User: The target is a Rap1a immunity protein domain-containing protein from Rhizobium: MRIHPLLFLAYLILPPSNSALAANFMTVEQFQALCKSDQQGATNYMAGLLDSRAYLEHRFYESIRSQPTRAASWERLRERLLPEYCIPTSSAAQVTQELCHWLDTHELKSTTSMSAAVNRAFPKKFPCPEE

The starting design is a 78-residue minibinder: SKEFIEEKVAKLSPEEKKVLLPLAEKAIDLVDAELEKVINAIEASDGDITEQKLVAEYFTLFEIYVNLHNVKDAILSS

A model of the two together, with the target as the first chain:
Amino acid sequence: MRIHPLLFLAYLILPPSNSALAANFMTVEQFQALCKSDQQGATNYMAGLLDSRAYLEHRFYESIRSQPTRAASWERLRERLLPEYCIPTSSAAQVTQELCHWLDTHELKSTTSMSAAVNRAFPKKFPCPEE
Amino acid sequence: SKEFIEEKVAKLSPEEKKVLLPLAEKAIDLVDAELEKVINAIEASDGDITEQKLVAEYFTLFEIYVNLHNVKDAILSS
Repeated sequence: MRIHPLLFLAYLILPPSNSALAANFMTVEQFQALCKSDQQGATNYMAGLLDSRAYLEHRFYESIRSQPTRAASWERLRERLLPEYCIPTSSAAQVTQELCHWLDTHELKSTTSMSAAVNRAFPKKFPCPEE
Repeated sequence: SKEFIEEKVAKLSPEEKKVLLPLAEKAIDLVDAELEKVINAIEASDGDITEQKLVAEYFTLFEIYVNLHNVKDAILSS
């Protein structure tokens, strides 16, 4: 049997197409438009964004556990992508209204991703109790 | 998956494992360097949409990295 070793290796190591983190491409500009014209659409997006954060936290835990030799690089990503904040309410509509207001009163580049905007706003808006 | 990799590696001859092991080790080094490049690019980004694409790329590369280690471990344990 003649096998190209690199092709065989590639076959073994390539992941299925559905294993990656869900892409989220909404910008601050797009979200602010929803804040003004489609409050339910803004709320639905925010609920999805907060759910994706929980999924990302799970992926970080599993990744660190599976290859501890890369734990330092995962902690670098964690600091950037998962800053700590403590939302005091379970109402996605209320959280969304608070974010819409925060964006109106704080100047971010219109091309900032909503993930980055939340990560800048929520630690300031919803700080966790001192610890 | 780990079990799939173990099954396929178990069917290899000793000669095939001898060829595959250094390729897996070299690939680990290359993916490790690429993971570092991608995390540096993420840290350099301004929090735009490009950052989200880079994060997805990092997770994909990390899965490849894990699978490569599973190949190496399967060869060495057989």

Where does it sit?

Expert: Its three helices cover several patches. Binder Phe4, Leu20, Leu68 and Val71 meet a greasy helix near the target's N-terminus, around Phe8, Leu9 and Leu12. Binder Tyr58, Phe59 and Phe62 lie against a patch around target Phe60, Trp74 and Leu77, while acidic binder residues pair with target Arg70, Arg76 and Arg80. Every structure and outcome here is a computed prediction, untested by experiment.

User: Taking the best design so far as the template each time, what does Leu12→Phe + Glu51→His do?

Expert: Predicted affinity is lower, so the starting design remains the template. Binder Phe12 keeps leucine's contact with target Phe8 and reaches Pro5, but binder Leu20 loses Phe8 and binder Leu23 loses Pro5. His51 gives up glutamate's salt bridge to target Arg80. Either crowding by the ring or the missing charge pair could be responsible.

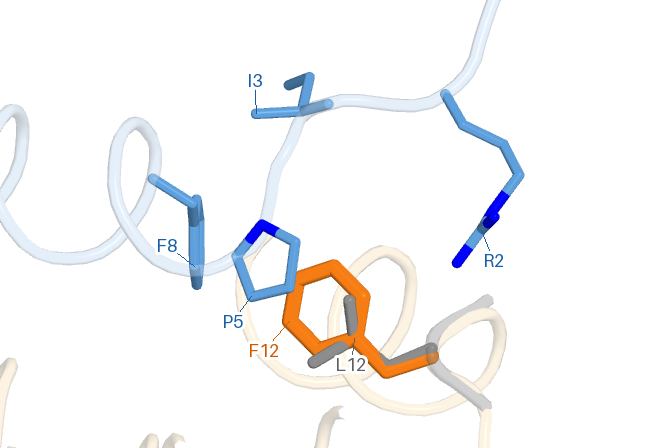
Leu12→Phe near target Pro5 and Phe8, with the old binder overlaid on the new pose, the old side chain gray, the new orange and target residues blue. Here and below, any dashes link polar atoms that lie close in one sampled model; the description keeps to bonds found in a majority of the models.

User: What about Glu16→Asn + Val66→Asn?

Expert: This mutant has higher predicted affinity and becomes the template. Binder Glu16 has no stable partner, whereas Asn16 rests against target Ile3. Val66 only grazes target Ser66 and Gln67, while Asn66 lies against Gln67 and hydrogen-bonds to it. An amide plausibly suits that polar spot, though either mutation could supply the gain. The salt bridge from binder Glu36 to target Arg70 is lost along the way.

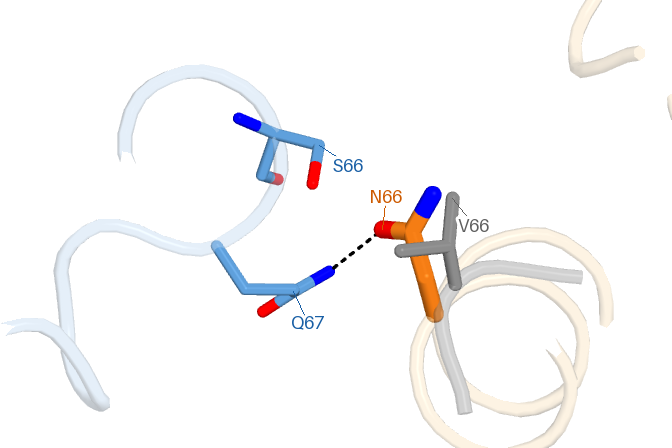
Val66→Asn beside target Ser66 and Gln67.

User: And Tyr65→Trp?

Expert: It lowers predicted affinity, and tyrosine stays. Both rings lie against target Gln67 and Arg70, so the extra bulk finds no new partner. Meanwhile binder His69 loses target Gln67, and binder Ile49 loses target Thr27. The larger ring may shift how the binder seats.

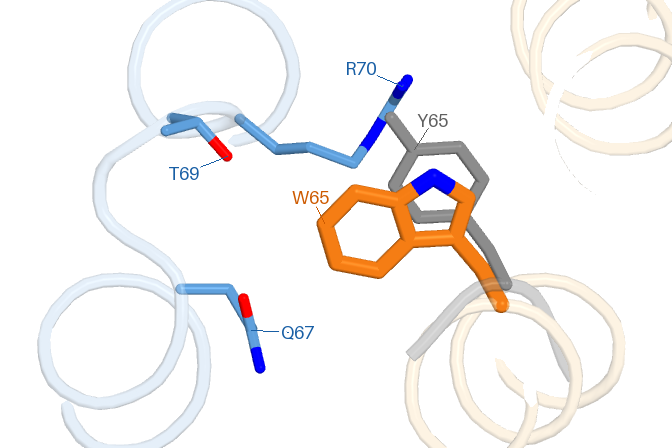
Tyr65→Trp with target Gln67, Thr69 and Arg70.

User: How does Asn40→Asp + Tyr58→Phe fare?

Expert: Predicted affinity is lower than the template's, so neither is kept. Asp40 loses asparagine's hydrogen bond to target Arg76, despite its complementary charge. Phe58 still meets target Trp74 and Leu77, as tyrosine does. Contacts also shift elsewhere: binder Ile49 gains a backbone hydrogen bond with target Thr111, but binder Glu36 loses its salt bridge to Arg76. The second helix may sit less well, through either mutation.

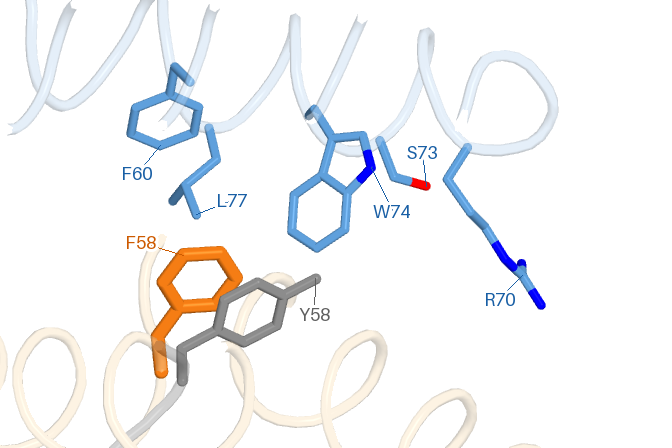
Tyr58→Phe among target Arg70, Trp74 and Leu77.

User: What happens with Lys8→Tyr + Phe59→Lys?

Expert: The pair gives lower predicted affinity and is dropped. Binder Phe59 nestles among target Leu21, Leu56, Arg59, Phe60 and Trp74, of which lysine retains only Phe60. Putting a charge into that largely nonpolar pocket is the likely cost. Position 8 changes too, however, trading contact with target Leu12 for Ile3 and Phe8, including a hydrogen bond to Ile3's backbone.

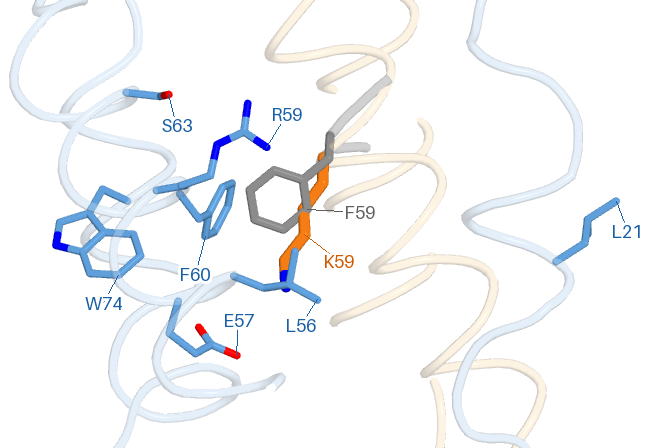
Phe59→Lys amid target Leu21, Leu56, Arg59, Phe60 and Trp74.

User: And Leu35→Phe + Glu43→Pro?

Expert: Predicted affinity is far lower, and the template stands. In the template, Leu35 leans on target Arg70 and Glu43 forms a salt bridge with target Arg76. The mutant cannot be placed reliably, so its contacts are unknown. Proline removes the charge and tends to break helices, making it a reasonable suspect, but the bulkier Phe35 may contribute.

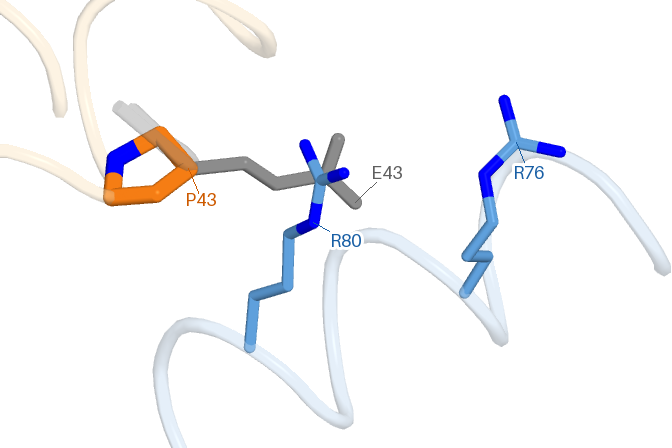
Glu43→Pro with target Arg76 and Arg80.

User: What does Glu63→Arg do?

Expert: It yields lower predicted affinity, so glutamate remains. Both side chains touch target Pro15, and the contacts don't explain the difference. One possibility is that positive charge is unwelcome on a binder facing so many arginines.

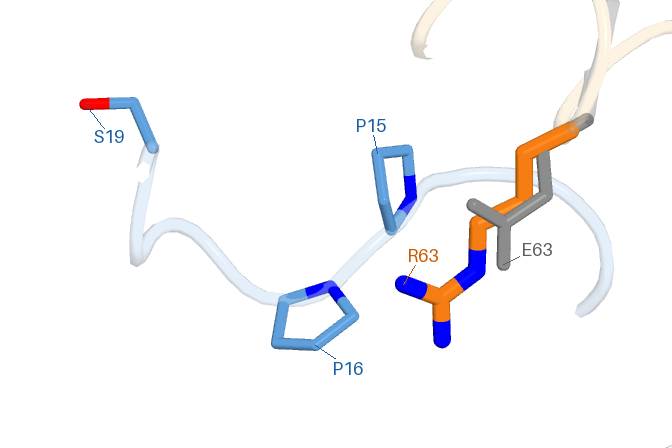
Glu63→Arg near target Pro15, Pro16 and Ser19.

User: How about Ala41→Glu + Ile49→Gln?

Expert: Predicted affinity is higher, and both mutations enter the template. Position 41 has no lasting target contact before or after. Ile49 touches target Phe25, Thr27 and Ser113, while Gln49 keeps only Phe25, so added contact does not account for the gain. Polar side chains may suit these positions, or the extra negative charge may help.

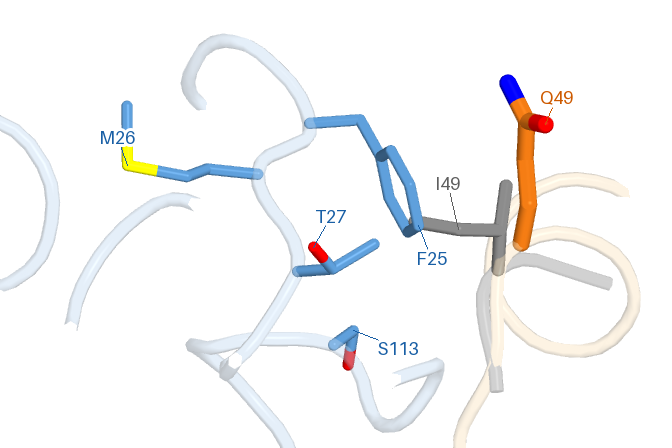
Ile49→Gln with target Phe25, Thr27 and Ser113.

User: And Glu43→Lys + Glu63→Gln?

Expert: This pair has much lower predicted affinity and is discarded. Template Glu43 pairs with target Arg76 and hydrogen-bonds through its backbone to target Arg80, while Glu63 touches target Pro15. No trustworthy arrangement emerges for the mutant. Lysine would plausibly be repelled by those arginines, although its effect is not isolated.

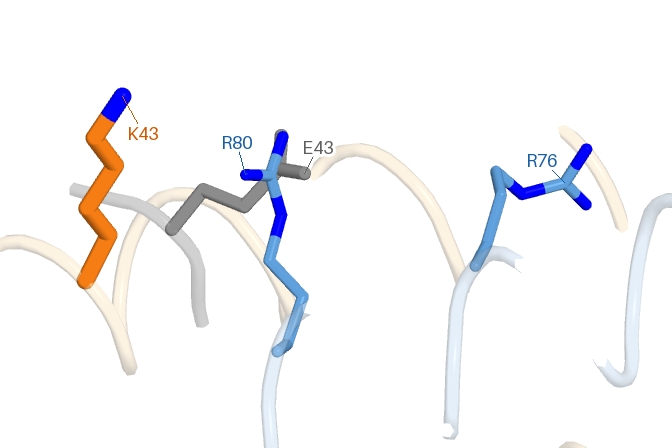
Glu43→Lys with target Arg76 and Arg80.

User: What comes of Ile39→Leu?

Expert: Higher predicted affinity, so Leu39 joins the template. Both isomers sit against target Ser73, Arg76 and Leu77, leaving no change of partners to explain it. Leucine branches farther from the backbone and generally favors helices more, so it may steady the second helix or fit the same surface more comfortably.

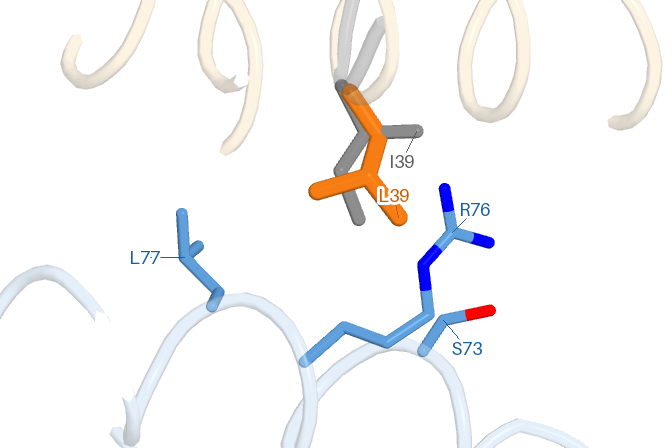
Ile39→Leu beside target Ser73, Arg76 and Leu77.

User: And Leu35→Ala?

Expert: Predicted affinity comes out lower, and leucine is retained. Binder Leu35 rests against target Arg70, a contact alanine does not maintain. Arginine has a hydrocarbon stretch beneath its charged tip, and covering it with a nonpolar side chain is probably useful here.

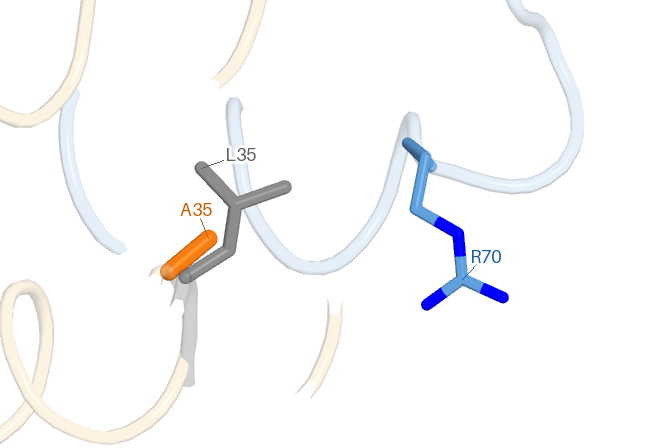
Leu35→Ala with target Arg70.

User: What about Phe62→Ser + Glu63→Gln?

Expert: Predicted affinity is about the same, so the template stays. Binder Phe62 lies against target Ser63, Gln67 and Trp74. Serine keeps Trp74 and hydrogen-bonds to Gln67 through both side chain and backbone, perhaps compensating for the missing ring. Binder Gln63 touches target Pro15 just as glutamate does. Nearby, binder Asn66 settles against Gln67 as binder His69 lets go.

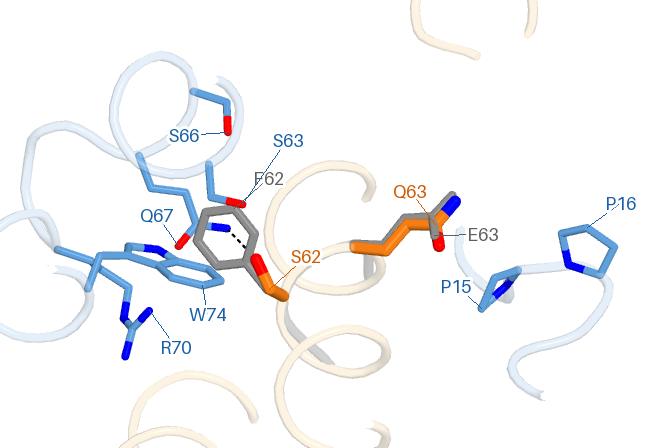
Phe62→Ser + Glu63→Gln near target Pro15, Ser63, Gln67 and Trp74.

User: How does Tyr58→Leu + Glu63→Lys compare?

Expert: Its predicted affinity is far lower, and neither mutation is carried forward. In this template Tyr58 hydrogen-bonds to target Arg70 and meets Trp74 and Leu77; leucine holds only Leu77. Binder Leu39 and Ile42 also lose Leu77, suggesting that the ring helps organize the surrounding cluster. Lys63 merely brushes target Pro15 and, like arginine earlier, brings a positive charge, so both mutations may cost something.

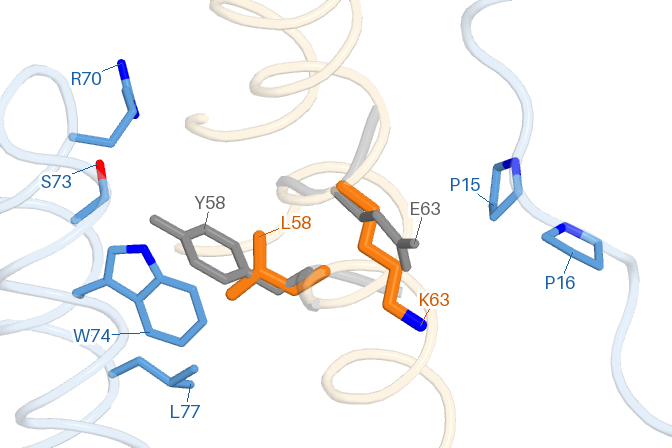
Tyr58→Leu + Glu63→Lys with target Pro15, Arg70, Trp74 and Leu77.

User: And Lys8→Ile?

Expert: Predicted affinity is essentially unchanged, and lysine stays. Isoleucine keeps the contact with target Leu12 and adds target Phe8, but binder Phe4 loses Leu12. The nonpolar contact seems to be redistributed with little net benefit.

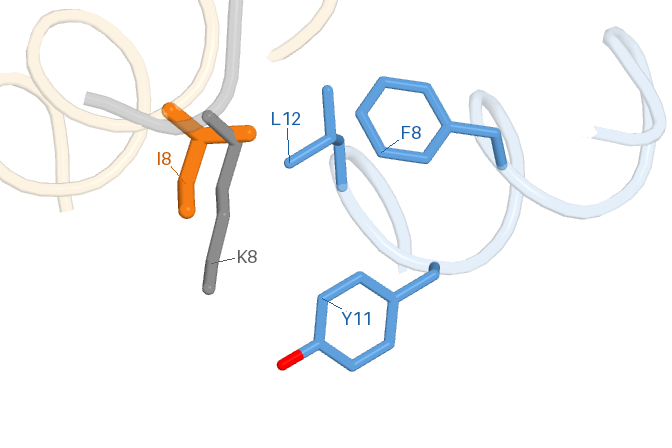
Lys8→Ile beside target Phe8, Tyr11 and Leu12.

User: What does Gln49→Val + Asn66→Ser give?

Expert: Lower predicted affinity, so the template keeps both amides. Valine still touches target Phe25, serine still hydrogen-bonds to target Gln67, and binder Glu36 even regains its salt bridge to target Arg70. The contacts offer no clear cause. Valine does resemble the original isoleucine, which would fit a preference for polar residues at 49, but serine could equally be responsible.

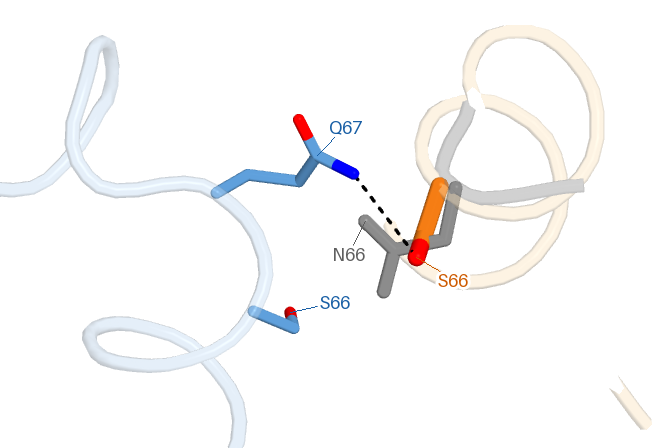
Asn66→Ser beside target Ser66 and Gln67.

User: How about Leu20→Phe?

Expert: Predicted affinity hardly moves, and Leu20 remains. The ring keeps leucine's contacts with target Phe8 and Leu9 and extends to Pro5, which binder Leu23 then loses. As at position 8, one side chain appears to take over another's job.

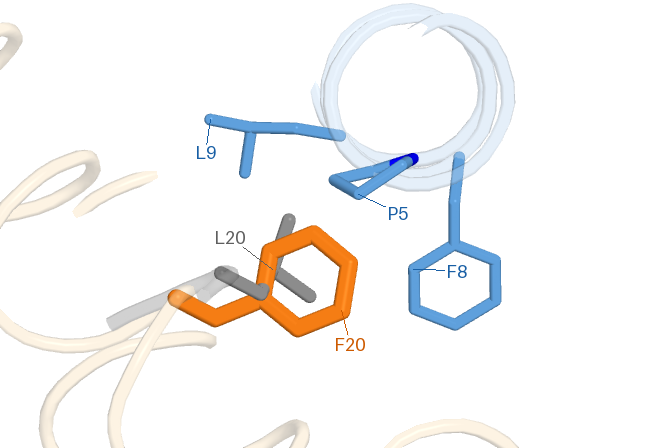
Leu20→Phe with target Pro5, Phe8 and Leu9.

User: And Ala27→Trp?

Expert: It leaves predicted affinity about level and is not adopted. Alanine has no persistent target contact, whereas tryptophan reaches target Leu9. Binder Leu20, Leu68 and Val71 already touch that leucine, so there may be little left to bury.

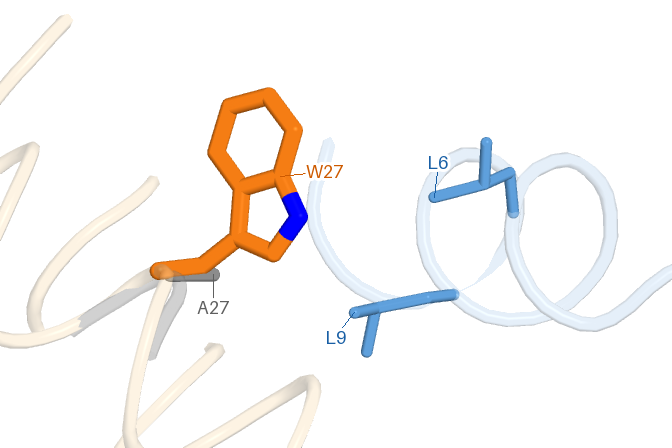
Ala27→Trp near target Leu6 and Leu9.

User: What happens with Gln49→Glu?

Expert: Predicted affinity is similar, so glutamine stays. The two side chains have nearly the same shape, and both rest on target Phe25. This position apparently accepts an amide or an acid equally well.

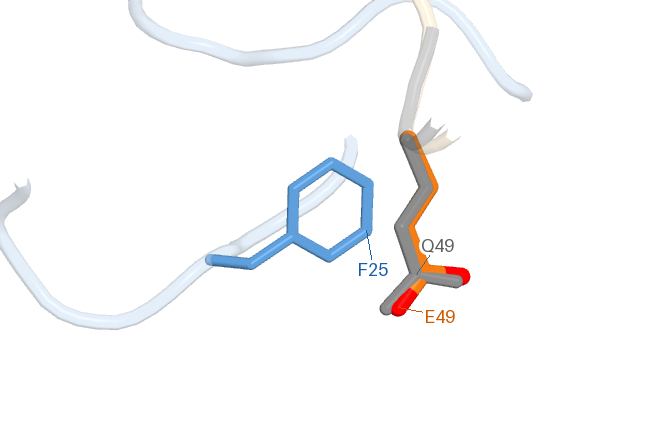
Gln49→Glu beside target Phe25.

User: Which design is best overall?

Expert: The template carrying Glu16→Asn + Ile39→Leu + Ala41→Glu + Ile49→Gln + Val66→Asn. Its predicted affinity is far higher than the starting design's, and its interface is modelled with confidence.

Its sequence is: SKEFIEEKVAKLSPENKKVLLPLAEKAIDLVDAELEKVLNEIEASDGDQTEQKLVAEYFTLFEIYNNLHNVKDAILSS

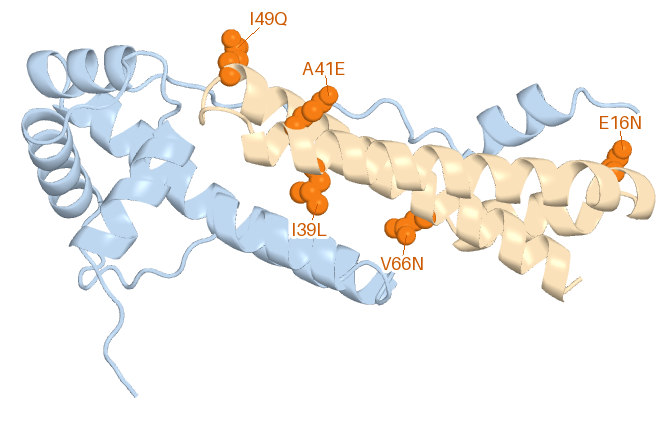
The whole final complex, with the target pale blue, the binder pale orange and side chains that differ from the start as orange spheres.

User: What does this target want from a binder?

Expert: The predictions favor a nonpolar center, with binder Phe59 in the pocket around target Phe60, Tyr58 against target Trp74 and Leu77, and leucines at 35 and 39 along target Arg70 and Arg76. Single mutations support the leucines, while the case for the rings rests on paired ones. A ring at binder position 62 looks dispensable, at least when serine there is accompanied by Gln63.

Around that center they favor acidic and polar side chains. Binder Asp32 pairs with target Arg70, Glu36 and Glu43 with Arg76, Glu51 with Arg80, and Asp46 with Lys109. Binder Asn40 and Asn66 hydrogen-bond to target Arg76 and Gln67 respectively, and glutamine or glutamate serves at 49. The target's N-terminal helix is covered by nonpolar binder residues such as Phe4, Leu12, Leu20, Leu23, Leu68 and Val71, and greasier or larger side chains at 8, 20 or 27 bring no predicted gain.

The predictions argue against tryptophan at binder position 65, alanine at 35 and positive charge at 63. With less certainty, since each comes with a second mutation, they also disfavor proline or lysine at 43, leucine at 58, lysine at 59, and giving up Asn40 or Glu51 opposite the target's arginines.